Scientist: The target is a catalase immune-responsive domain-containing protein from Verrucomicrobiota, and the site is a mostly helical surface bordered by loops.

The target sequence is: MSGCGEEKYTGPESVSPGEVNTVMNESFADASEDVKKVVQDMLVSYSKSDFTKASAIVQALLTRKDITDSQRQMASRCLMTVNDEMQRAIAEKGDRKAEQYLRHLNATK

The starting 70-residue minibinder is: SKSLFKAYLQYQQEFIYFATNPKKEEAIRAFLRASKELKKEFEKNKDELSDEEYELITKFMKDVEEFINN

Structure prediction before any mutation:
Amino acid sequence: MSGCGEEKYTGPESVSPGEVNTVMNESFADASEDVKKVVQDMLVSYSKSDFTKASAIVQALLTRKDITDSQRQMASRCLMTVNDEMQRAIAEKGDRKAEQYLRHLNATK
Amino acid sequence: SKSLFKAYLQYQQEFIYFATNPKKEEAIRAFLRASKELKKEFEKNKDELSDEEYELITKFMKDVEEFINN
């Protein structure tokens, strides 16, 4: 029997930003109390749009030996989402600086 | 600093790929390349990092190496 097509997949799909809370709580429902605390700390940071902190917490979660493969896979998908949010925030800051510069140039005419 | 942040994000993505496909040779090779590139960019740029960025990157690299070695 050939394996499933997912063996050719190059990485996990991110989850939508609105689903992160739900999928993390569901995937880690059976985890140890220590692991659940880490998940909650990540979700708090995520809700505040502190994506650097959320990323750090998910990274610590991903490297634990006491989570299941299914839990690691879901955490991996959520990390992809957090990384996308970080990249969007950086692009937004750059756009604001460019806009501010153009307004300054326009004002000096 | 932009190249460091790109290398860091690539390292995260390749570790995720490796962690979810630990027996796939492609995932292992891609992770090793990303690790080498991040270490190179980190050494070039570390003096320009905030404390938060420095801790984020170094903590992750350390945790990943512990994961692989244990």

How do they meet?

Colleague: Every structure and outcome here is a computational prediction, and none comes from an assay. The binder's first helix lies against target residues including Y9, Q59, M80 and N83, while its third helix covers A56, T63 and K65.

Scientist: What happens with F15→Y, I16→W and V64→N?

Colleague: That mutant is expected to be a far weaker binder. Originally, F15 rests against target L62 and T63, I16 meets S76, and V64 grazes T63. Tryptophan may crowd the interface, but no reliable pose emerges to check that.

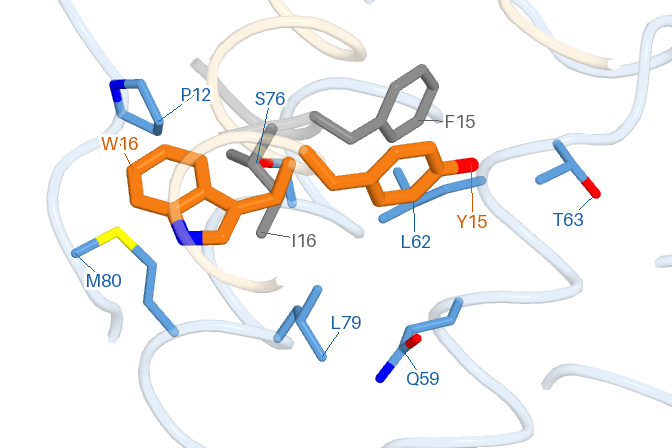
Binder I16→W and F15→Y near target L62, T63 and S76, with old side chains gray, new ones orange and target residues blue. Each close-up shows one of several predicted models, with close polar atoms joined by dashes; the text follows the consensus of the predictions, so the two can differ.

Scientist: And F67→Y, in the third helix?

Colleague: Predicted binding is about the same. Tyrosine keeps the packing against target T63 and K65, though the R72 contact and backbone hydrogen bond to K65 disappear. F67 stays for now.

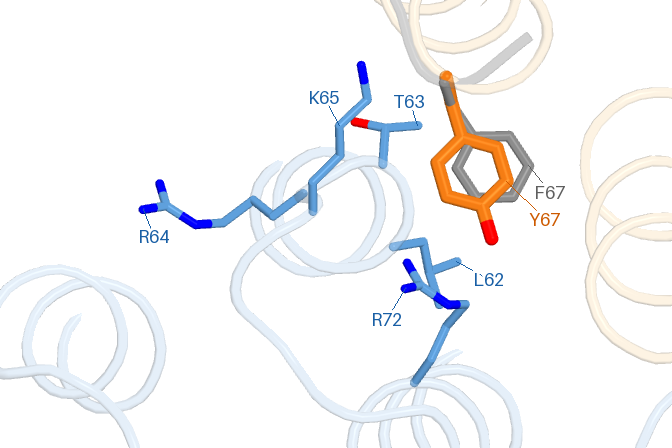
Binder F67→Y beside target T63, K65 and R72.

Scientist: How about D63→P?

Colleague: It is predicted to impair binding. D63 sits against target T63, whereas the mutant cannot be placed with confidence. Proline lacks a backbone amide hydrogen and probably disturbs the third helix.

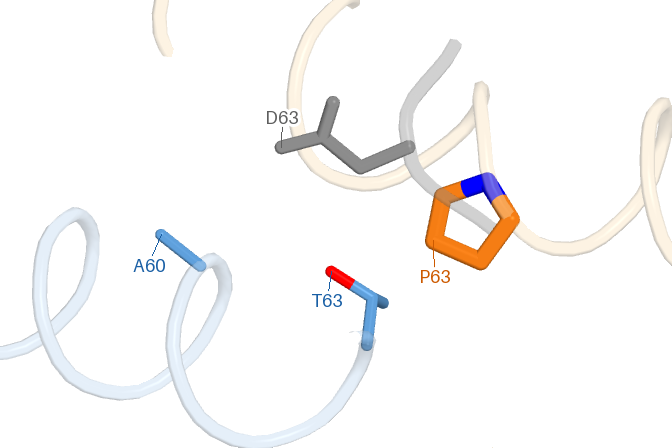
Binder D63→P, laid onto the earlier pose, near target A60 and T63.

Scientist: Next door, what about V64→M?

Colleague: A weaker binder is expected. Valine only brushes target T63, so the longer methionine might upset the binder's own packing, though its placement is too uncertain to tell.

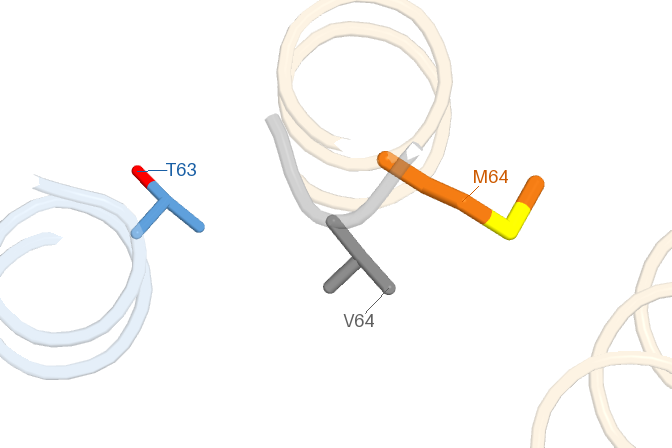
Binder V64→M near target T63.

Scientist: What do Q12→T, Y17→Q and E52→K do together?

Colleague: They are predicted to impair binding. Q12 hydrogen-bonds to target Q59 and N83, Y17 lies against Y9, and E52 skims T52. Losing the aromatic ring could matter, but there is no dependable pose, and the effects are entangled.

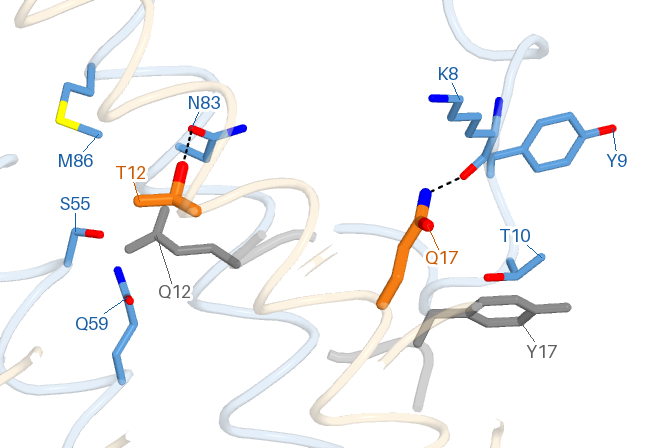
Binder Q12→T and Y17→Q near target Y9, Q59 and N83.

Scientist: And F5→Y, L56→I and F67→Y?

Colleague: Expected binding hardly changes. Binder position 5 trades target M86 and I90 for Q87, position 56 moves from A56 to T52, and position 67 lets go of R72. Binder Q12 also loses its bond to Q59. The start remains the best design so far.

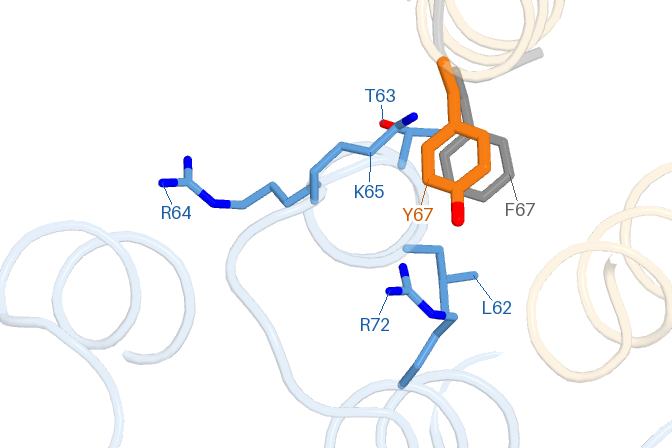
Binder F67→Y with target T63, K65 and R72.

Scientist: What about Q12→F with F60→S?

Colleague: The pair is predicted to impair binding. Phenylalanine cannot make Q12's side-chain hydrogen bonds, and serine removes the ring covering target Q59 and T63. Either could contribute, and the new contacts are unresolved.

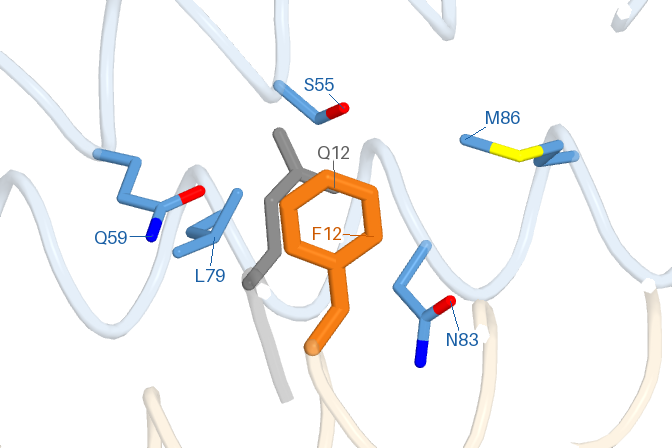
Binder Q12→F near target Q59, L79 and N83.

Scientist: How do Y17→W and K24→N fare?

Colleague: Predicted binding holds steady, and neither is kept. Tryptophan still meets target Y9. In the binder's loop, asparagine gives up lysine's hydrogen bond to the target E7 backbone, suggesting that bond is dispensable.

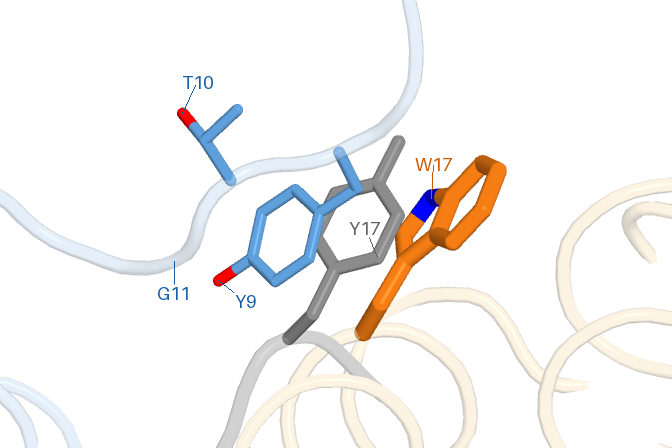
Binder Y17→W beside target Y9, T10 and G11.

Scientist: And F15→P with N70→D?

Colleague: A far weaker binder is expected, with no trustworthy pose. Proline removes the ring against target L62 and T63 and may kink the first helix. That seems likelier to matter than changing terminal N70, which hardly reaches target K65.

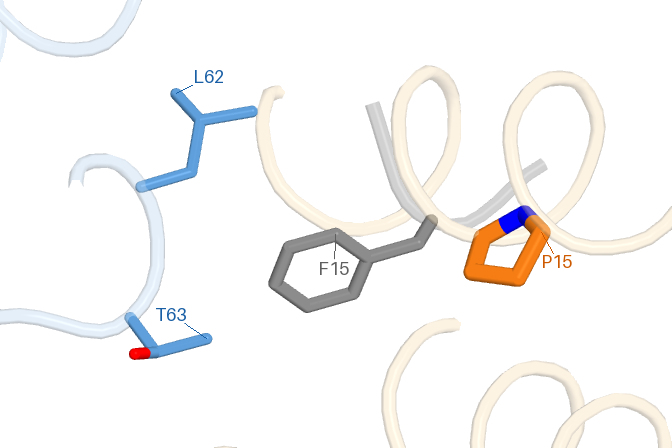
Binder F15→P near target L62 and T63.

Scientist: What about Q13→I with F67→Y?

Colleague: This mutant is predicted to improve binding and becomes the best design so far, carrying both mutations forward. The pose shifts, and where glutamine met target M80, isoleucine also reaches Y9 and T10. Y67 retains target T63 and K65. Since F67→Y alone is neutral, the gain probably comes from placing a hydrophobic side chain between the target's methionine and tyrosine.

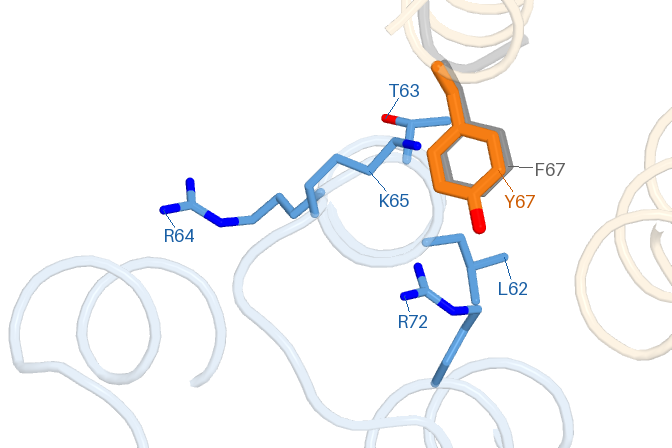
Binder F67→Y alongside target T63, K65 and R72.

Scientist: From there, what does Q12→T do alone?

Colleague: It leaves predicted binding much the same, so Q12 stays. Threonine keeps the hydrogen bond to target N83 but loses the one to Q59. As the pose shifts, binder Y8, F15 and I16 gain contacts with target S55, Q59 and L79 respectively, perhaps offsetting contacts lost by the third helix.

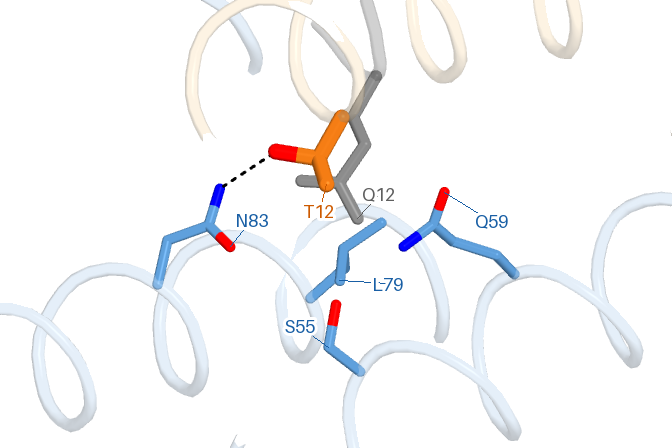
Binder Q12→T near target S55, Q59, L79 and N83.

Scientist: And L9→Q, E14→Y and E53→M?

Colleague: That is expected to be a far stronger binder, and all three are kept. E14 only grazed target Y9, while Y14 packs against it and hydrogen-bonds to its backbone. Binder Q9 eases away from target N83 and Q87, M53 just reaches M86, and I13 loses T10. The new aromatic contact is a plausible cause, though no mutant isolates it.

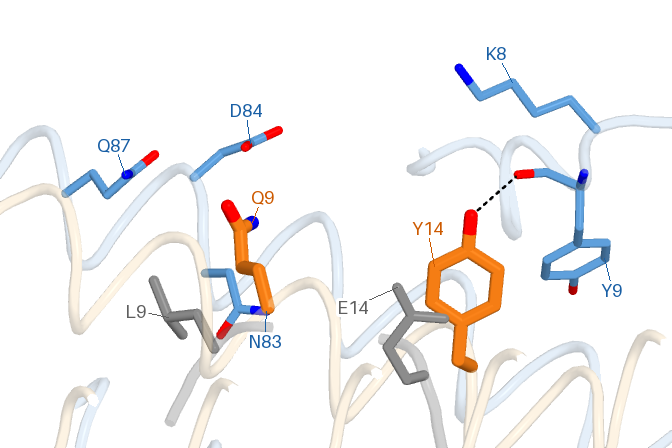
Binder L9→Q and E14→Y near target Y9, N83 and Q87.

Scientist: What follows from F5→M, Q12→W and Y17→W?

Colleague: They are predicted to impair binding greatly. Binder position 5 exchanges target N83, M86 and Q87 for I90. W12 lies against target M80 and N83 without glutamine's hydrogen bonds. W17 still meets target Y9, but binder Y14 loses its bond there. The bulky rings may be hard to accommodate together.

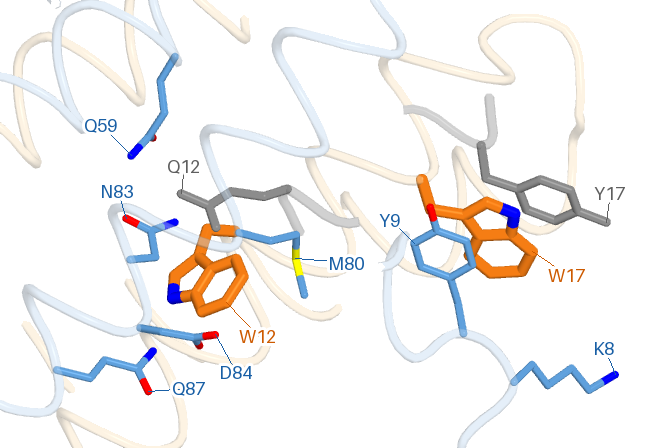
Binder Q12→W and Y17→W near target Y9, M80 and N83.

Scientist: How about I13→Q, L56→V and D63→E?

Colleague: This should be a much weaker binder, according to the predictions. Q13 hydrogen-bonds to the target T10 backbone but abandons Y9 and M80. V56 slips from target S55 and A56 to T52, and E63 leaves T63. In the shifted pose, binder Y8 and Q12 both lose their bonds to Q59. The new contacts apparently cannot make up for these losses.

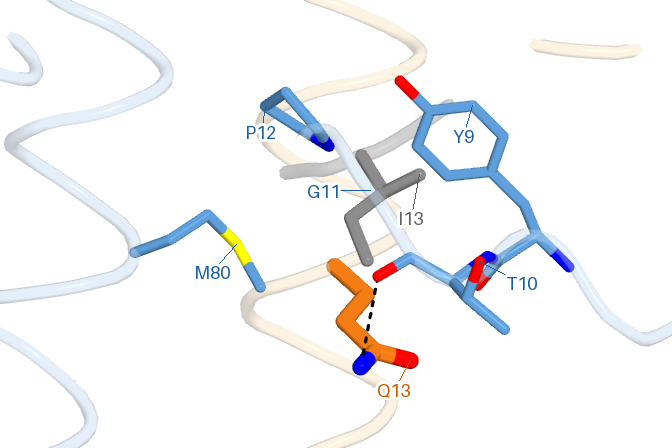
Binder I13→Q beside target Y9, T10 and M80.

Scientist: And Q12→M with I16→N?

Colleague: Together they are predicted to impair binding severely, leaving no convincing pose. Methionine gives up glutamine's amide, while asparagine puts a polar group where isoleucine rested against target P12 and S76. Burying that group without a partner could be costly.

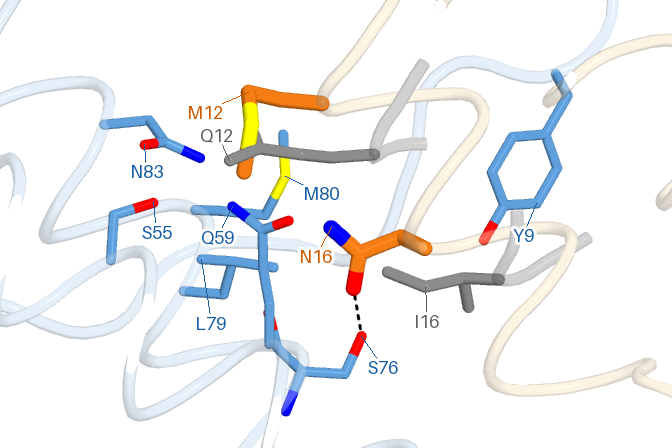
Binder I16→N and Q12→M near target Q59, S76 and N83.

Scientist: What does Q12→Y do?

Colleague: It is predicted to improve binding greatly, giving a new best design so far. Glutamine touched target L79 and hydrogen-bonded to Q59 and N83, whereas tyrosine spreads across L79, M80 and N83. Binder I13 regains target T10, and L56 gains packing and a backbone hydrogen bond with Q59, although F5 loses M86. The ring seems to suit this partly hydrophobic patch. Phenylalanine and tryptophan appear here only alongside other mutations, so whether the hydroxyl or the ring's size matters remains open.

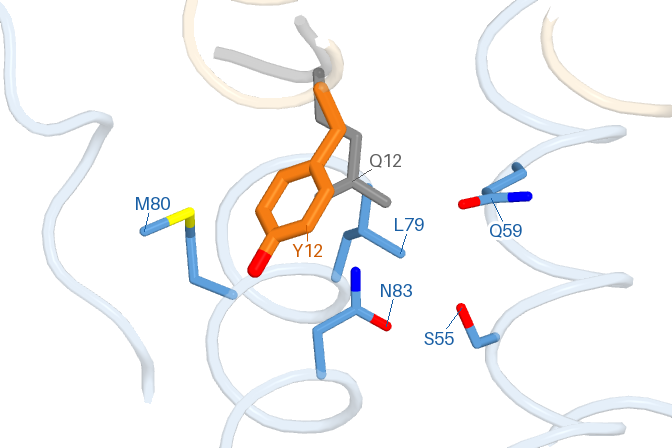
Binder Q12→Y near target Q59, L79, M80 and N83.

Scientist: And I16→V, L56→M and Y67→F?

Colleague: The mutant is expected to be a far weaker binder. V16 keeps target S76 but swaps P12 for L62 and Q73. M56 retains target A56 and Q59 while losing S55, M86 and the backbone bond. F67 adds target R64 and a backbone bond to K65. Because exchanging those rings is neutral in the starting design, positions 16 and 56 are the likelier causes.

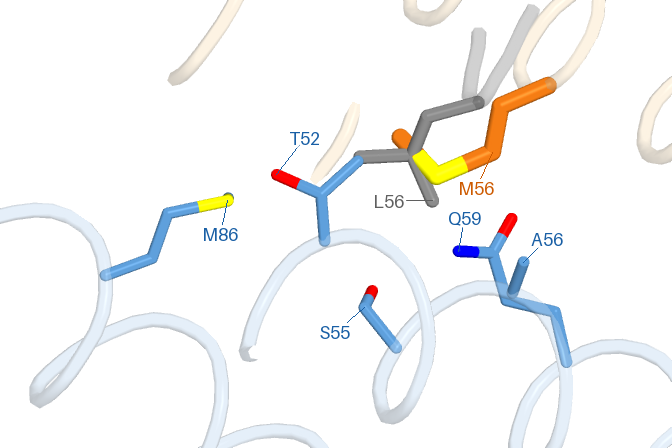
Binder L56→M near target S55, A56, Q59 and M86.

Scientist: Which design ranks best overall?

Colleague: The one carrying L9→Q, Q12→Y, Q13→I, E14→Y, E53→M and F67→Y. It has a confidently modelled interface and is expected to be a far stronger binder than the start.

Its sequence is: SKSLFKAYQQYYIYFIYFATNPKKEEAIRAFLRASKELKKEFEKNKDELSDEMYELITKFMKDVEEYINN

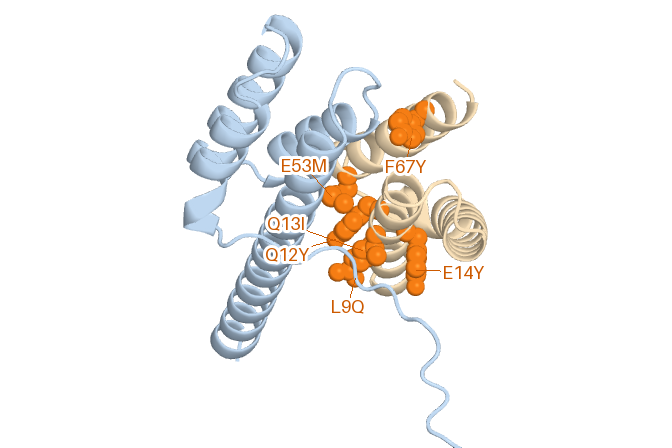
The whole final complex, with the target pale blue, the binder pale orange and side chains that differ from the start as orange spheres.

Scientist: So what does this target want from a binder?

Colleague: The predictions favor an aromatic and hydrophobic face on the first helix. Tyrosine at binder position 12, covering target L79, M80 and N83, has the clearest support. Isoleucine at 13 bridges target M80 and Y9, and rings at 14 and 17 also meet Y9. Binder Y8 supplies hydrogen bonds to target Q59 and N83.

They also favor keeping binder F15, I16, L56 and F60 for packing, though that evidence comes from combined mutations. Position 67 appears to accept phenylalanine or tyrosine. They disfavor proline within the contacting helices, methionine at 64 and, more tentatively, very bulky or polar side chains at 16.